Fitting a nanobody to the helices of the spore protein Tlp

How does a binder hold on to a surface where oily side chains lie among charges of both signs? It has to cover the nonpolar patches without stripping water from charged groups that then find no partner. That is the problem posed by a helical site on Tlp, a small, acid-soluble spore protein from Bacillaceae. The binder is a nanobody of 122 residues.

Target sequence: MHKPKPDDRSNNAERIENTIGHTLQNMDEARDFLKAHSEELSEEEKRNIEEKNARRAESIDGMREEIKDEVAHQQRYE

Starting nanobody: QVQLQESGGGLVQPGGSLRLSCAASGFILFAYYISWVRQAPGEGREWVSRIDWARDKTYYADSVKGRFTIARDNVKNTLYLLMDSLKSDDTAVYYCARSFTDSDDYSLFDYWGQGTQVTVSS

Folding the sequences together gives this model.
Amino acid sequence: MHKPKPDDRSNNAERIENTIGHTLQNMDEARDFLKAHSEELSEEEKRNIEEKNARRAESIDGMREEIKDEVAHQQRYE
Amino acid sequence: QVQLQESGGGLVQPGGSLRLSCAASGFILFAYYISWVRQAPGEGREWVSRIDWARDKTYYADSVKGRFTIARDNVKNTLYLLMDSLKSDDTAVYYCARSFTDSDDYSLFDYWGQGTQVTVSS
Repeated sequence: MHKPKPDDRSNNAERIENTIGHTLQNMDEARDFLKAHSEELSEEEKRNIEEKNARRAESIDGMREEIKDEVAHQQRYE
Repeated sequence: QVQLQESGGGLVQPGGSLRLSCAASGFILFAYYISWVRQAPGEGREWVSRIDWARDKTYYADSVKGRFTIARDNVKNTLYLLMDSLKSDDTAVYYCARSFTDSDDYSLFDYWGQGTQVTVSS
């Protein structure tokens, strides 16, 4: 039986920023993998990797909105 | 503290080259949308170039396309603008600016560097 995870609303803009940085590095690793194995991979495998990176890019957009909202909240309550 | 510092400007003859740098401290530069923007004397601001690392794409204004190249160095937390085939019309103060969105609306840029002067004269 799993205990519910606490809702950690204390995250700050710096923590989100670090997550974006790691996600961008993971995306570069996927790009390097595609380049190194392009002749060995099927078209379906290539598409799956590219689609995962597309989802990562969209996640980054959302995290950038989160940073924007966090900064706006901090300014309001300073 | 968030800081952006441009450097690499100077006086150059037409047809010459310069490399501008924009170094960031206090934040991860490429976690944000970062643009080069320039302002010529007596003129409004003109967007020059942007890099989108997430989509592995670079964007240029028509006025500089083919002559300018934007680049990144993640280890140095630095953005570059490589300027070739410079013309007198390229004379301006060049700024790097940070945004949370990919908009051309400068009101959405939350931080600007102090700028570096580029002068192209014969």

All structures and binding outcomes here are computed, and none is measured. Residues are numbered sequentially along each chain, with no antibody numbering scheme. Every change is made in the nanobody, whose binding loops are CDR1, CDR2 and CDR3. Each candidate is built from the best design so far and compared with it.

Would ordering F30W with F100V give me a better binder than the starting design? No, the prediction is an equivalent binder, so neither change is kept. In CDR1, W30 retains the backbone hydrogen bond to the target's R64 and adds contact with its L24. In CDR3, F100 lies against the target's I67, K68 and V71, while the smaller valine reaches only the latter two. The binder's W53 also loses its hold on the target's D28. Gains and losses may cancel, or each may matter little.

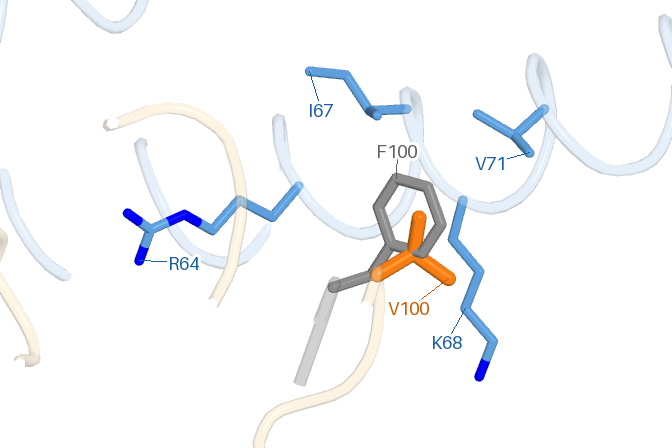
F100V beside the target's I67, K68 and V71, with the old side chain gray, the new one orange and target residues blue. Only one of the repeated predictions is pictured each time, with dashes for its possible hydrogen bonds; the text counts only contacts that most of the models share.

Does D52A help or hurt? It hurts predicted binding badly. D52, in CDR2, only grazes the target's R64, yet with alanine there the model finds no reliable placement for the nanobody. So slight a contact does not explain the loss, though the negative charge may offset the arginine or help shape the loop.

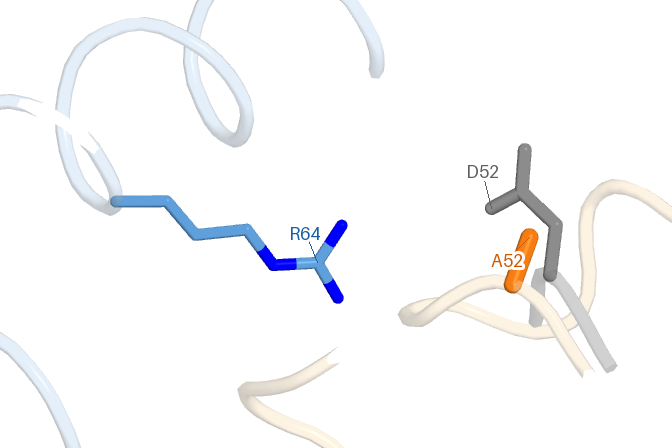
D52A near the target's R64, with the candidate laid onto the earlier design's pose.

Does A31W strengthen binding to the target? No, predicted binding gets far weaker. A31, in CDR1, rests its methyl group on the target's I20 and hydrogen bonds through its backbone to the target's R64. The tryptophan version has no convincing docked arrangement. With the backbone this close to the target, there is probably no room for an indole ring.

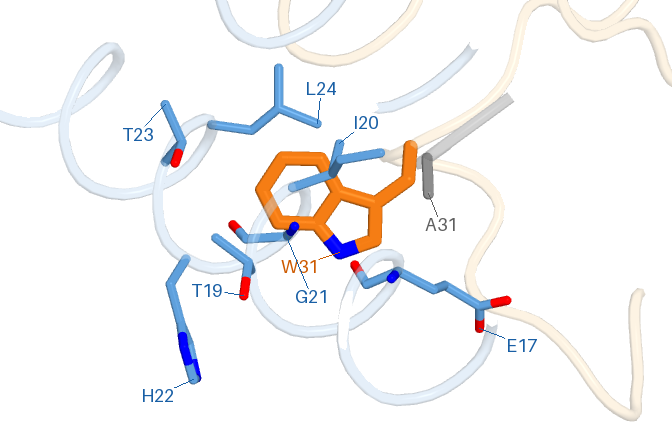
A31W overlaid on the earlier pose, among the target's E17, I20, G21 and L24.

Is D56F affinity-enhancing, affinity-reducing or affinity-neutral? Affinity-reducing, the model says. The aspartate in CDR2 just brushes the target's R31, whereas phenylalanine settles against it. The added contact may be worth less than having a negative charge near that arginine.

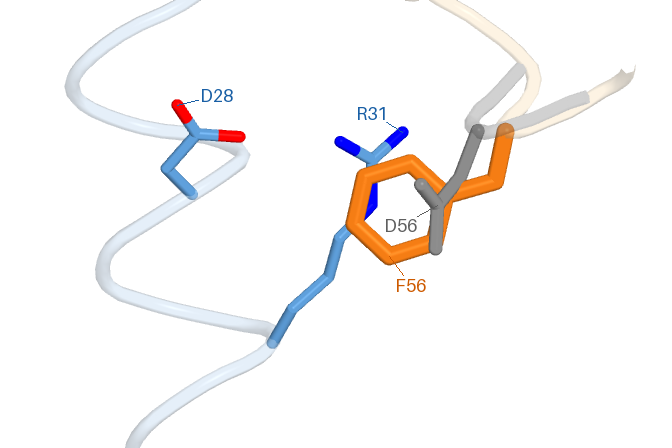
D56F with the target's D28 and R31.

Would A31D with Y32E give me a better binder than I have now? No, a much worse one is expected. Before the changes, A31 touches the target's I20, and Y32 hydrogen bonds to the target's E17 while lying against both that glutamate and I67. Afterwards the complex cannot be modelled with confidence. Acids beside a nonpolar patch and a glutamate are plausibly unwelcome, but their separate effects are unknown.

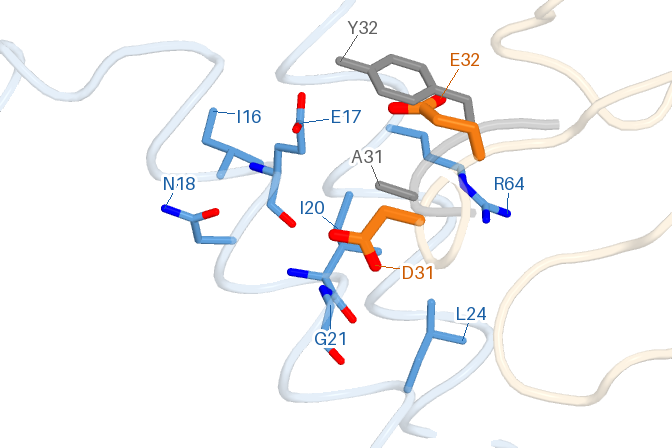
A31D and Y32E overlaid on the earlier pose, near the target's E17, I20 and R64.

Does R55E help or hurt? It hurts, by a large computed margin. R55, in CDR2, lies on the target's A57 and forms a salt bridge with its D61. Glutamate leaves the nanobody without a dependable pose, probably because reversing the charge turns an attraction into a repulsion.

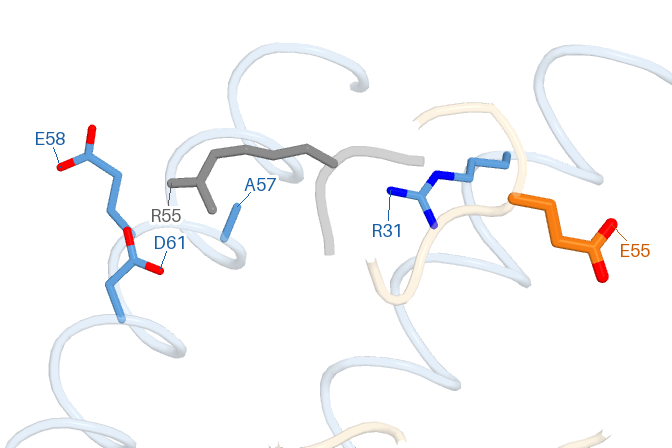
R55E overlaid on the earlier pose, near the target's A57, E58 and D61.

Do Y32F and R55K together strengthen binding? No, modelled binding gets far weaker, and no clear pose emerges. Both changes look conservative, but phenylalanine lacks the hydroxyl that can bond to the target's E17, and lysine is shorter than arginine, without its forked tip for pairing with the target's D61. Either change, or both, could be responsible.

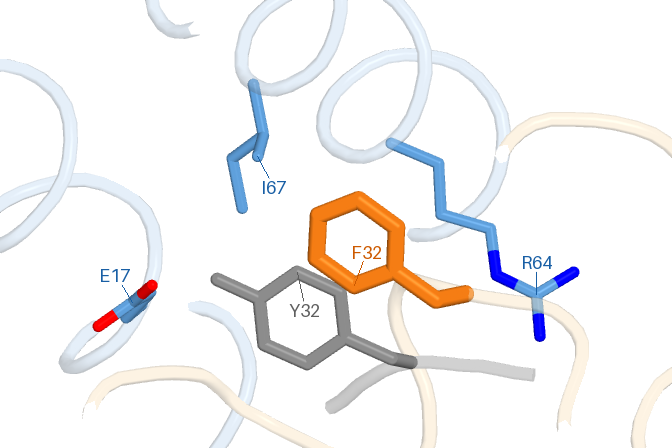
Y32F with the target's E17, R64 and I67.

How should Y32N with A54V be categorised? As affinity-reducing in the prediction. A54, in CDR2, sits against the target's A57 and I60, with a backbone hydrogen bond to its R31. Valine may crowd that spot, and asparagine may fall short of the target's E17 and I67, which Y32 reaches. The candidate's placement is too uncertain to confirm either idea.

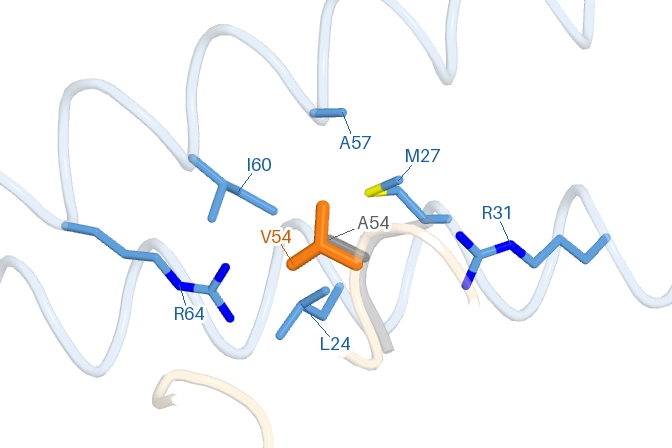
A54V among the target's M27, R31, A57 and I60.

Would ordering Y32S alone give me a better binder? No, it is predicted to be a worse one. Serine gives up the tyrosine's hydrogen bond to the target's E17 and its contact with E17 and I67, and only skims the target's R64. A hydroxyl seems of little use without the ring that carries it across the gap.

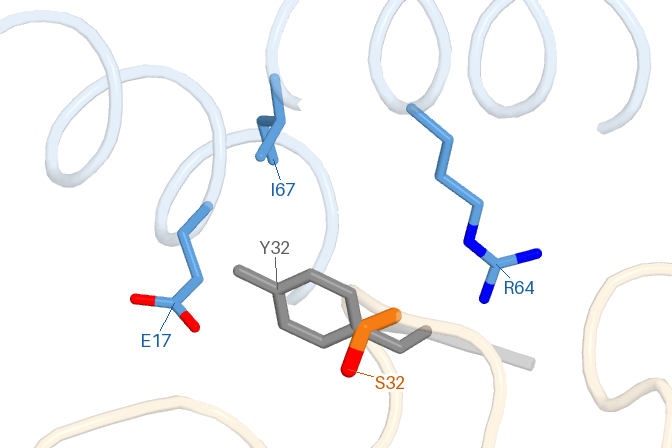
Y32S with the target's E17, R64 and I67.

Does F100Y with L108D help or hurt? It helps predicted binding, and both CDR3 changes are carried forward. Y100 still lies against the target's I67 and K68, though no longer its V71. L108 has no consistent contact with the target, whereas D108 forms a salt bridge with that same K68. Elsewhere, the binder's F30 loses its backbone bond to the target's R64, and the binder's R55 comes close to that like charge. The new salt bridge could outweigh these costs, but neither change is tested alone.

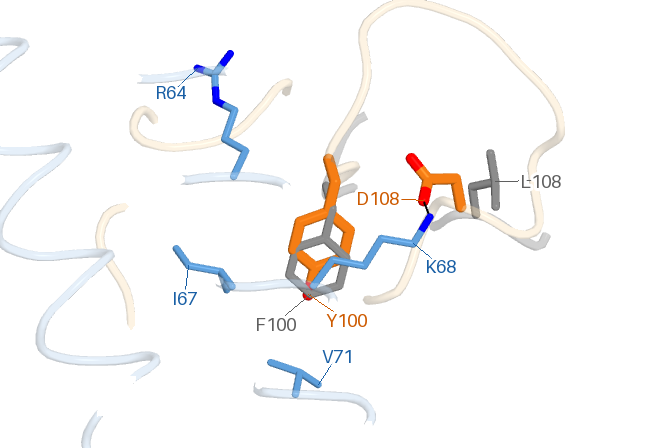
F100Y and L108D with the target's I67, K68 and V71.

Does Y32T strengthen the binding of this new best design so far? No, computed binding gets weaker. Like serine, threonine loses the contacts with the target's E17 and I67 and scarcely reaches its R64. That arginine regains its bond to the binder's F30 backbone but loses a salt bridge it now has with the binder's D52. Again, a short polar side chain appears unable to stand in for tyrosine.

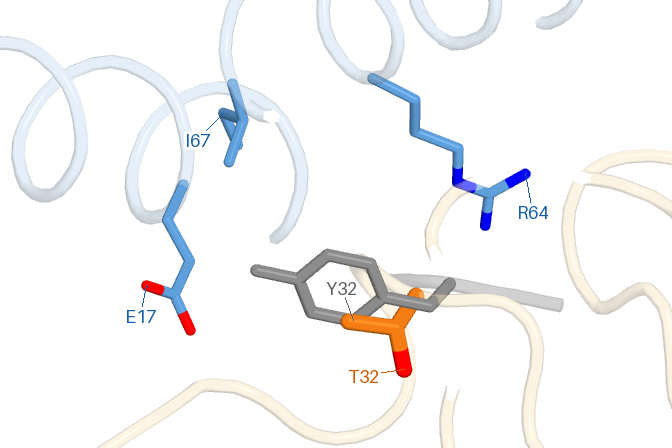
Y32T with the target's E17, R64 and I67.

Does R55V enhance affinity, reduce it or leave it alone? It reduces predicted affinity. Valine makes only glancing contact with the target's R31 and A57, and the salt bridge to its D61 disappears. The like charge beside the target's R64 goes too, and the binder's Y100 gains contact with the target's V71, but these apparently do not repay the loss.

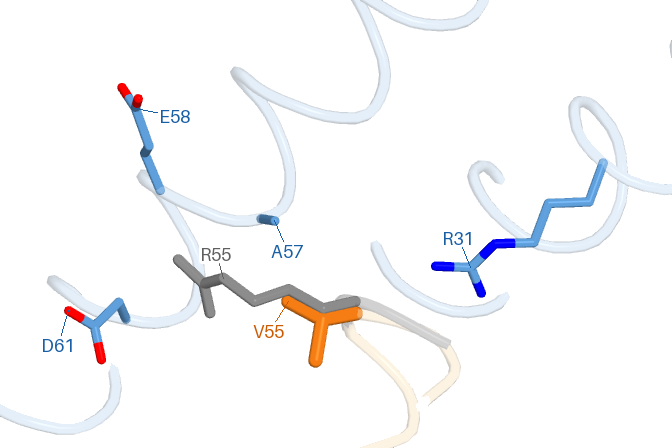
R55V with the target's R31, A57 and D61.

Would A31Y with R55Y give me a better binder than I have now? No, the model expects a far worse one and cannot place it reliably. One tyrosine replaces the small methyl group against the target's I20, and the other removes the charge paired with its D61. Both echo earlier unfavorable single changes, so both may contribute.

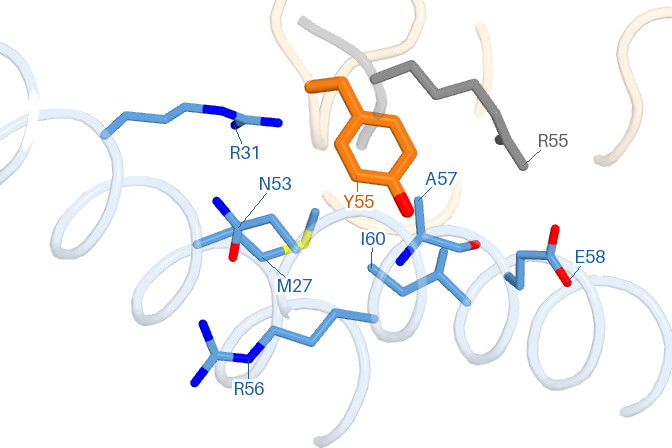
R55Y overlaid on the earlier pose, near the target's R31, A57, E58 and I60.

Does A54L with R55Y help or hurt? It hurts greatly in the prediction, leaving no trustworthy pose. Leucine may be too large for the alanine's place against the target's A57 and I60, and tyrosine cannot form the salt bridge to its D61. The pairing prevents a separate verdict on leucine.

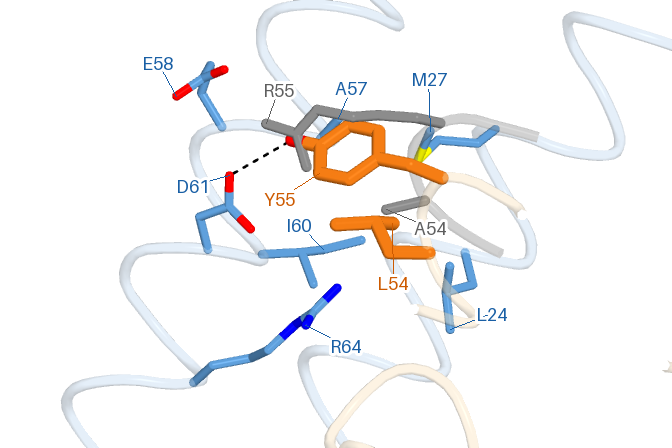
A54L and R55Y with the target's A57, I60 and D61.

Does W53A strengthen binding? Yes, it strengthens predicted binding, and it joins F100Y and L108D in the best design so far. W53, in CDR2, lies against the target's L24 and D28 and hydrogen bonds to that aspartate. Alanine keeps only the backbone bond to the target's R31, but the binder's framework residue N74 now hydrogen bonds to the target's D28. Removing the bulky ring may let the framework approach more comfortably, so even a side chain with many contacts can be dispensable.

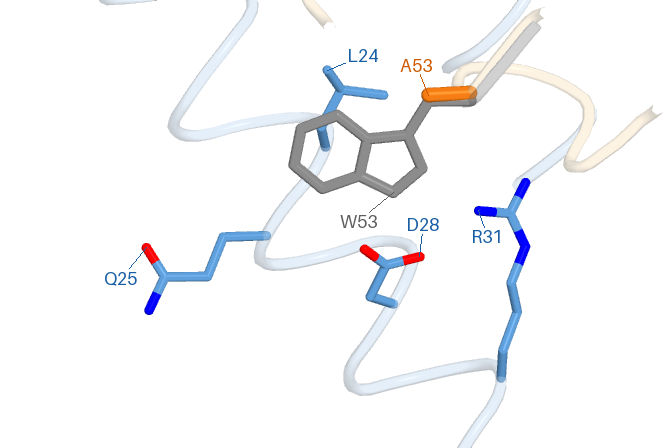
W53A with the target's L24, D28 and R31.

Which category fits A31I with R55Y? Affinity-reducing, and strongly so, by computation. Locally things look reasonable: I31 keeps the alanine's contacts and adds the target's E17, while Y55 touches the target's A57 and D61, replacing the salt bridge with a hydrogen bond. However, the binder's I28 loses its hold on the target's E17, and the binder's Y32 no longer rests against it. Isoleucine may displace its neighbors, and the lost charge may add to the damage.

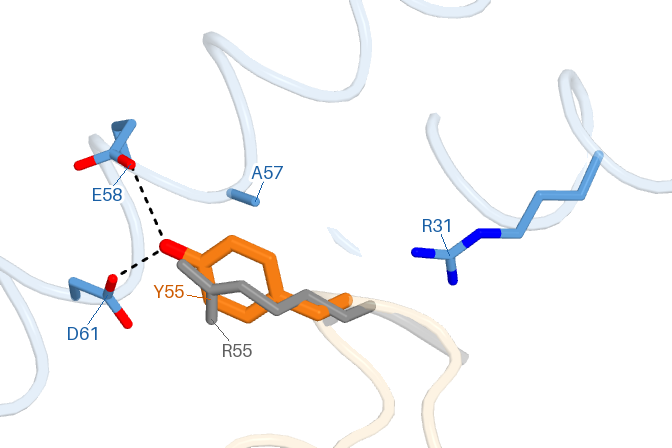
R55Y with the target's A57, E58 and D61.

Would ordering I28T give me a better binder? No, a far worse one is predicted. I28, in CDR1, leans on the target's E17 and bonds to it through the backbone. Threonine makes no lasting contact, and the nanobody shifts on the target. Since threonine has the same backbone, the larger nonpolar side chain probably helps hold the loop in position.

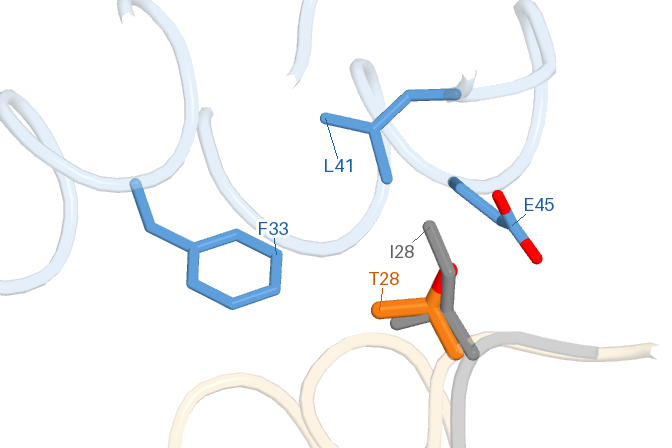
I28T with the old binder laid onto the new pose, near the target's F33, L41 and E45.

Does D56R help or hurt? It hurts modelled binding severely. In the best design so far, D56 lies against the target's R31. With arginine the pose moves, and the new side chain only grazes the target's D28 and D32. The binder's A53, A54 and N74 lose contacts with the target's R31, A57 and D28, respectively. Repulsion between the arginines is a likely cause, and together with D56F this suggests that an acid suits the position.

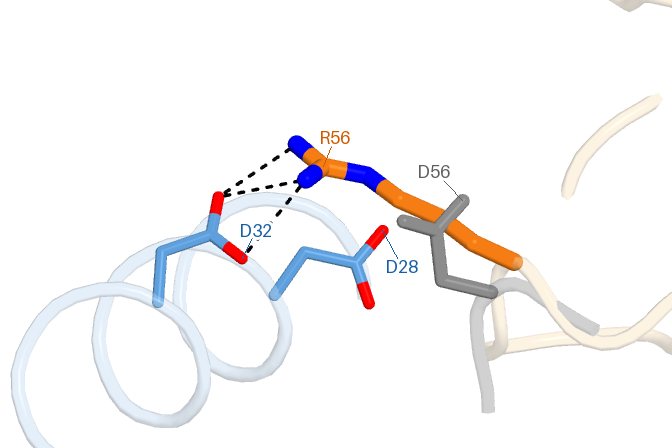
D56R with the old binder laid onto the new pose, near the target's D28 and D32.

Which design ranks highest overall? The one carrying W53A, F100Y and L108D. It is predicted to bind far better than the start, although its modelled interface is only moderately confident.

Final sequence: QVQLQESGGGLVQPGGSLRLSCAASGFILFAYYISWVRQAPGEGREWVSRIDAARDKTYYADSVKGRFTIARDNVKNTLYLLMDSLKSDDTAVYYCARSYTDSDDYSDFDYWGQGTQVTVSS

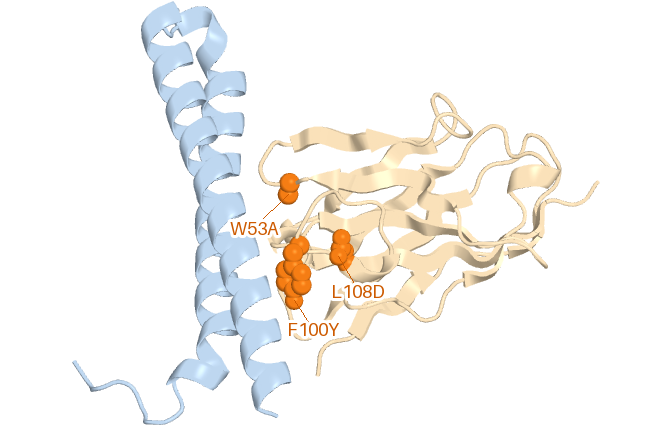
The whole final complex, with the target pale blue, the binder pale orange and the side chains that differ from the start as orange spheres.

What does this target want from a binder? In CDR1, the predictions favor isoleucine at 28 against the target's E17, a small alanine at 31 against its I20, and tyrosine at 32 spanning its E17 and I67. In CDR2, they favor acids at 52 and 56 beside the target's R64 and R31, and arginine at 55 for its D61. Alanine is preferred to tryptophan at 53, leaving the framework's R72 and N74 to engage the target's D28. Alanine also seems to suit 54, though larger residues appear there only in paired changes. In CDR3, Y100 against the target's I67 and K68 is favored together with D108, whose salt bridge is not among the final modelled contacts.

The predictions argue against bulk at binder position 31, short polar residues at 32, threonine at 28, and removing or reversing the charges at 52, 55 and 56. Overall, they favor small side chains where the loop backbone meets the helices, with complementary charges around them.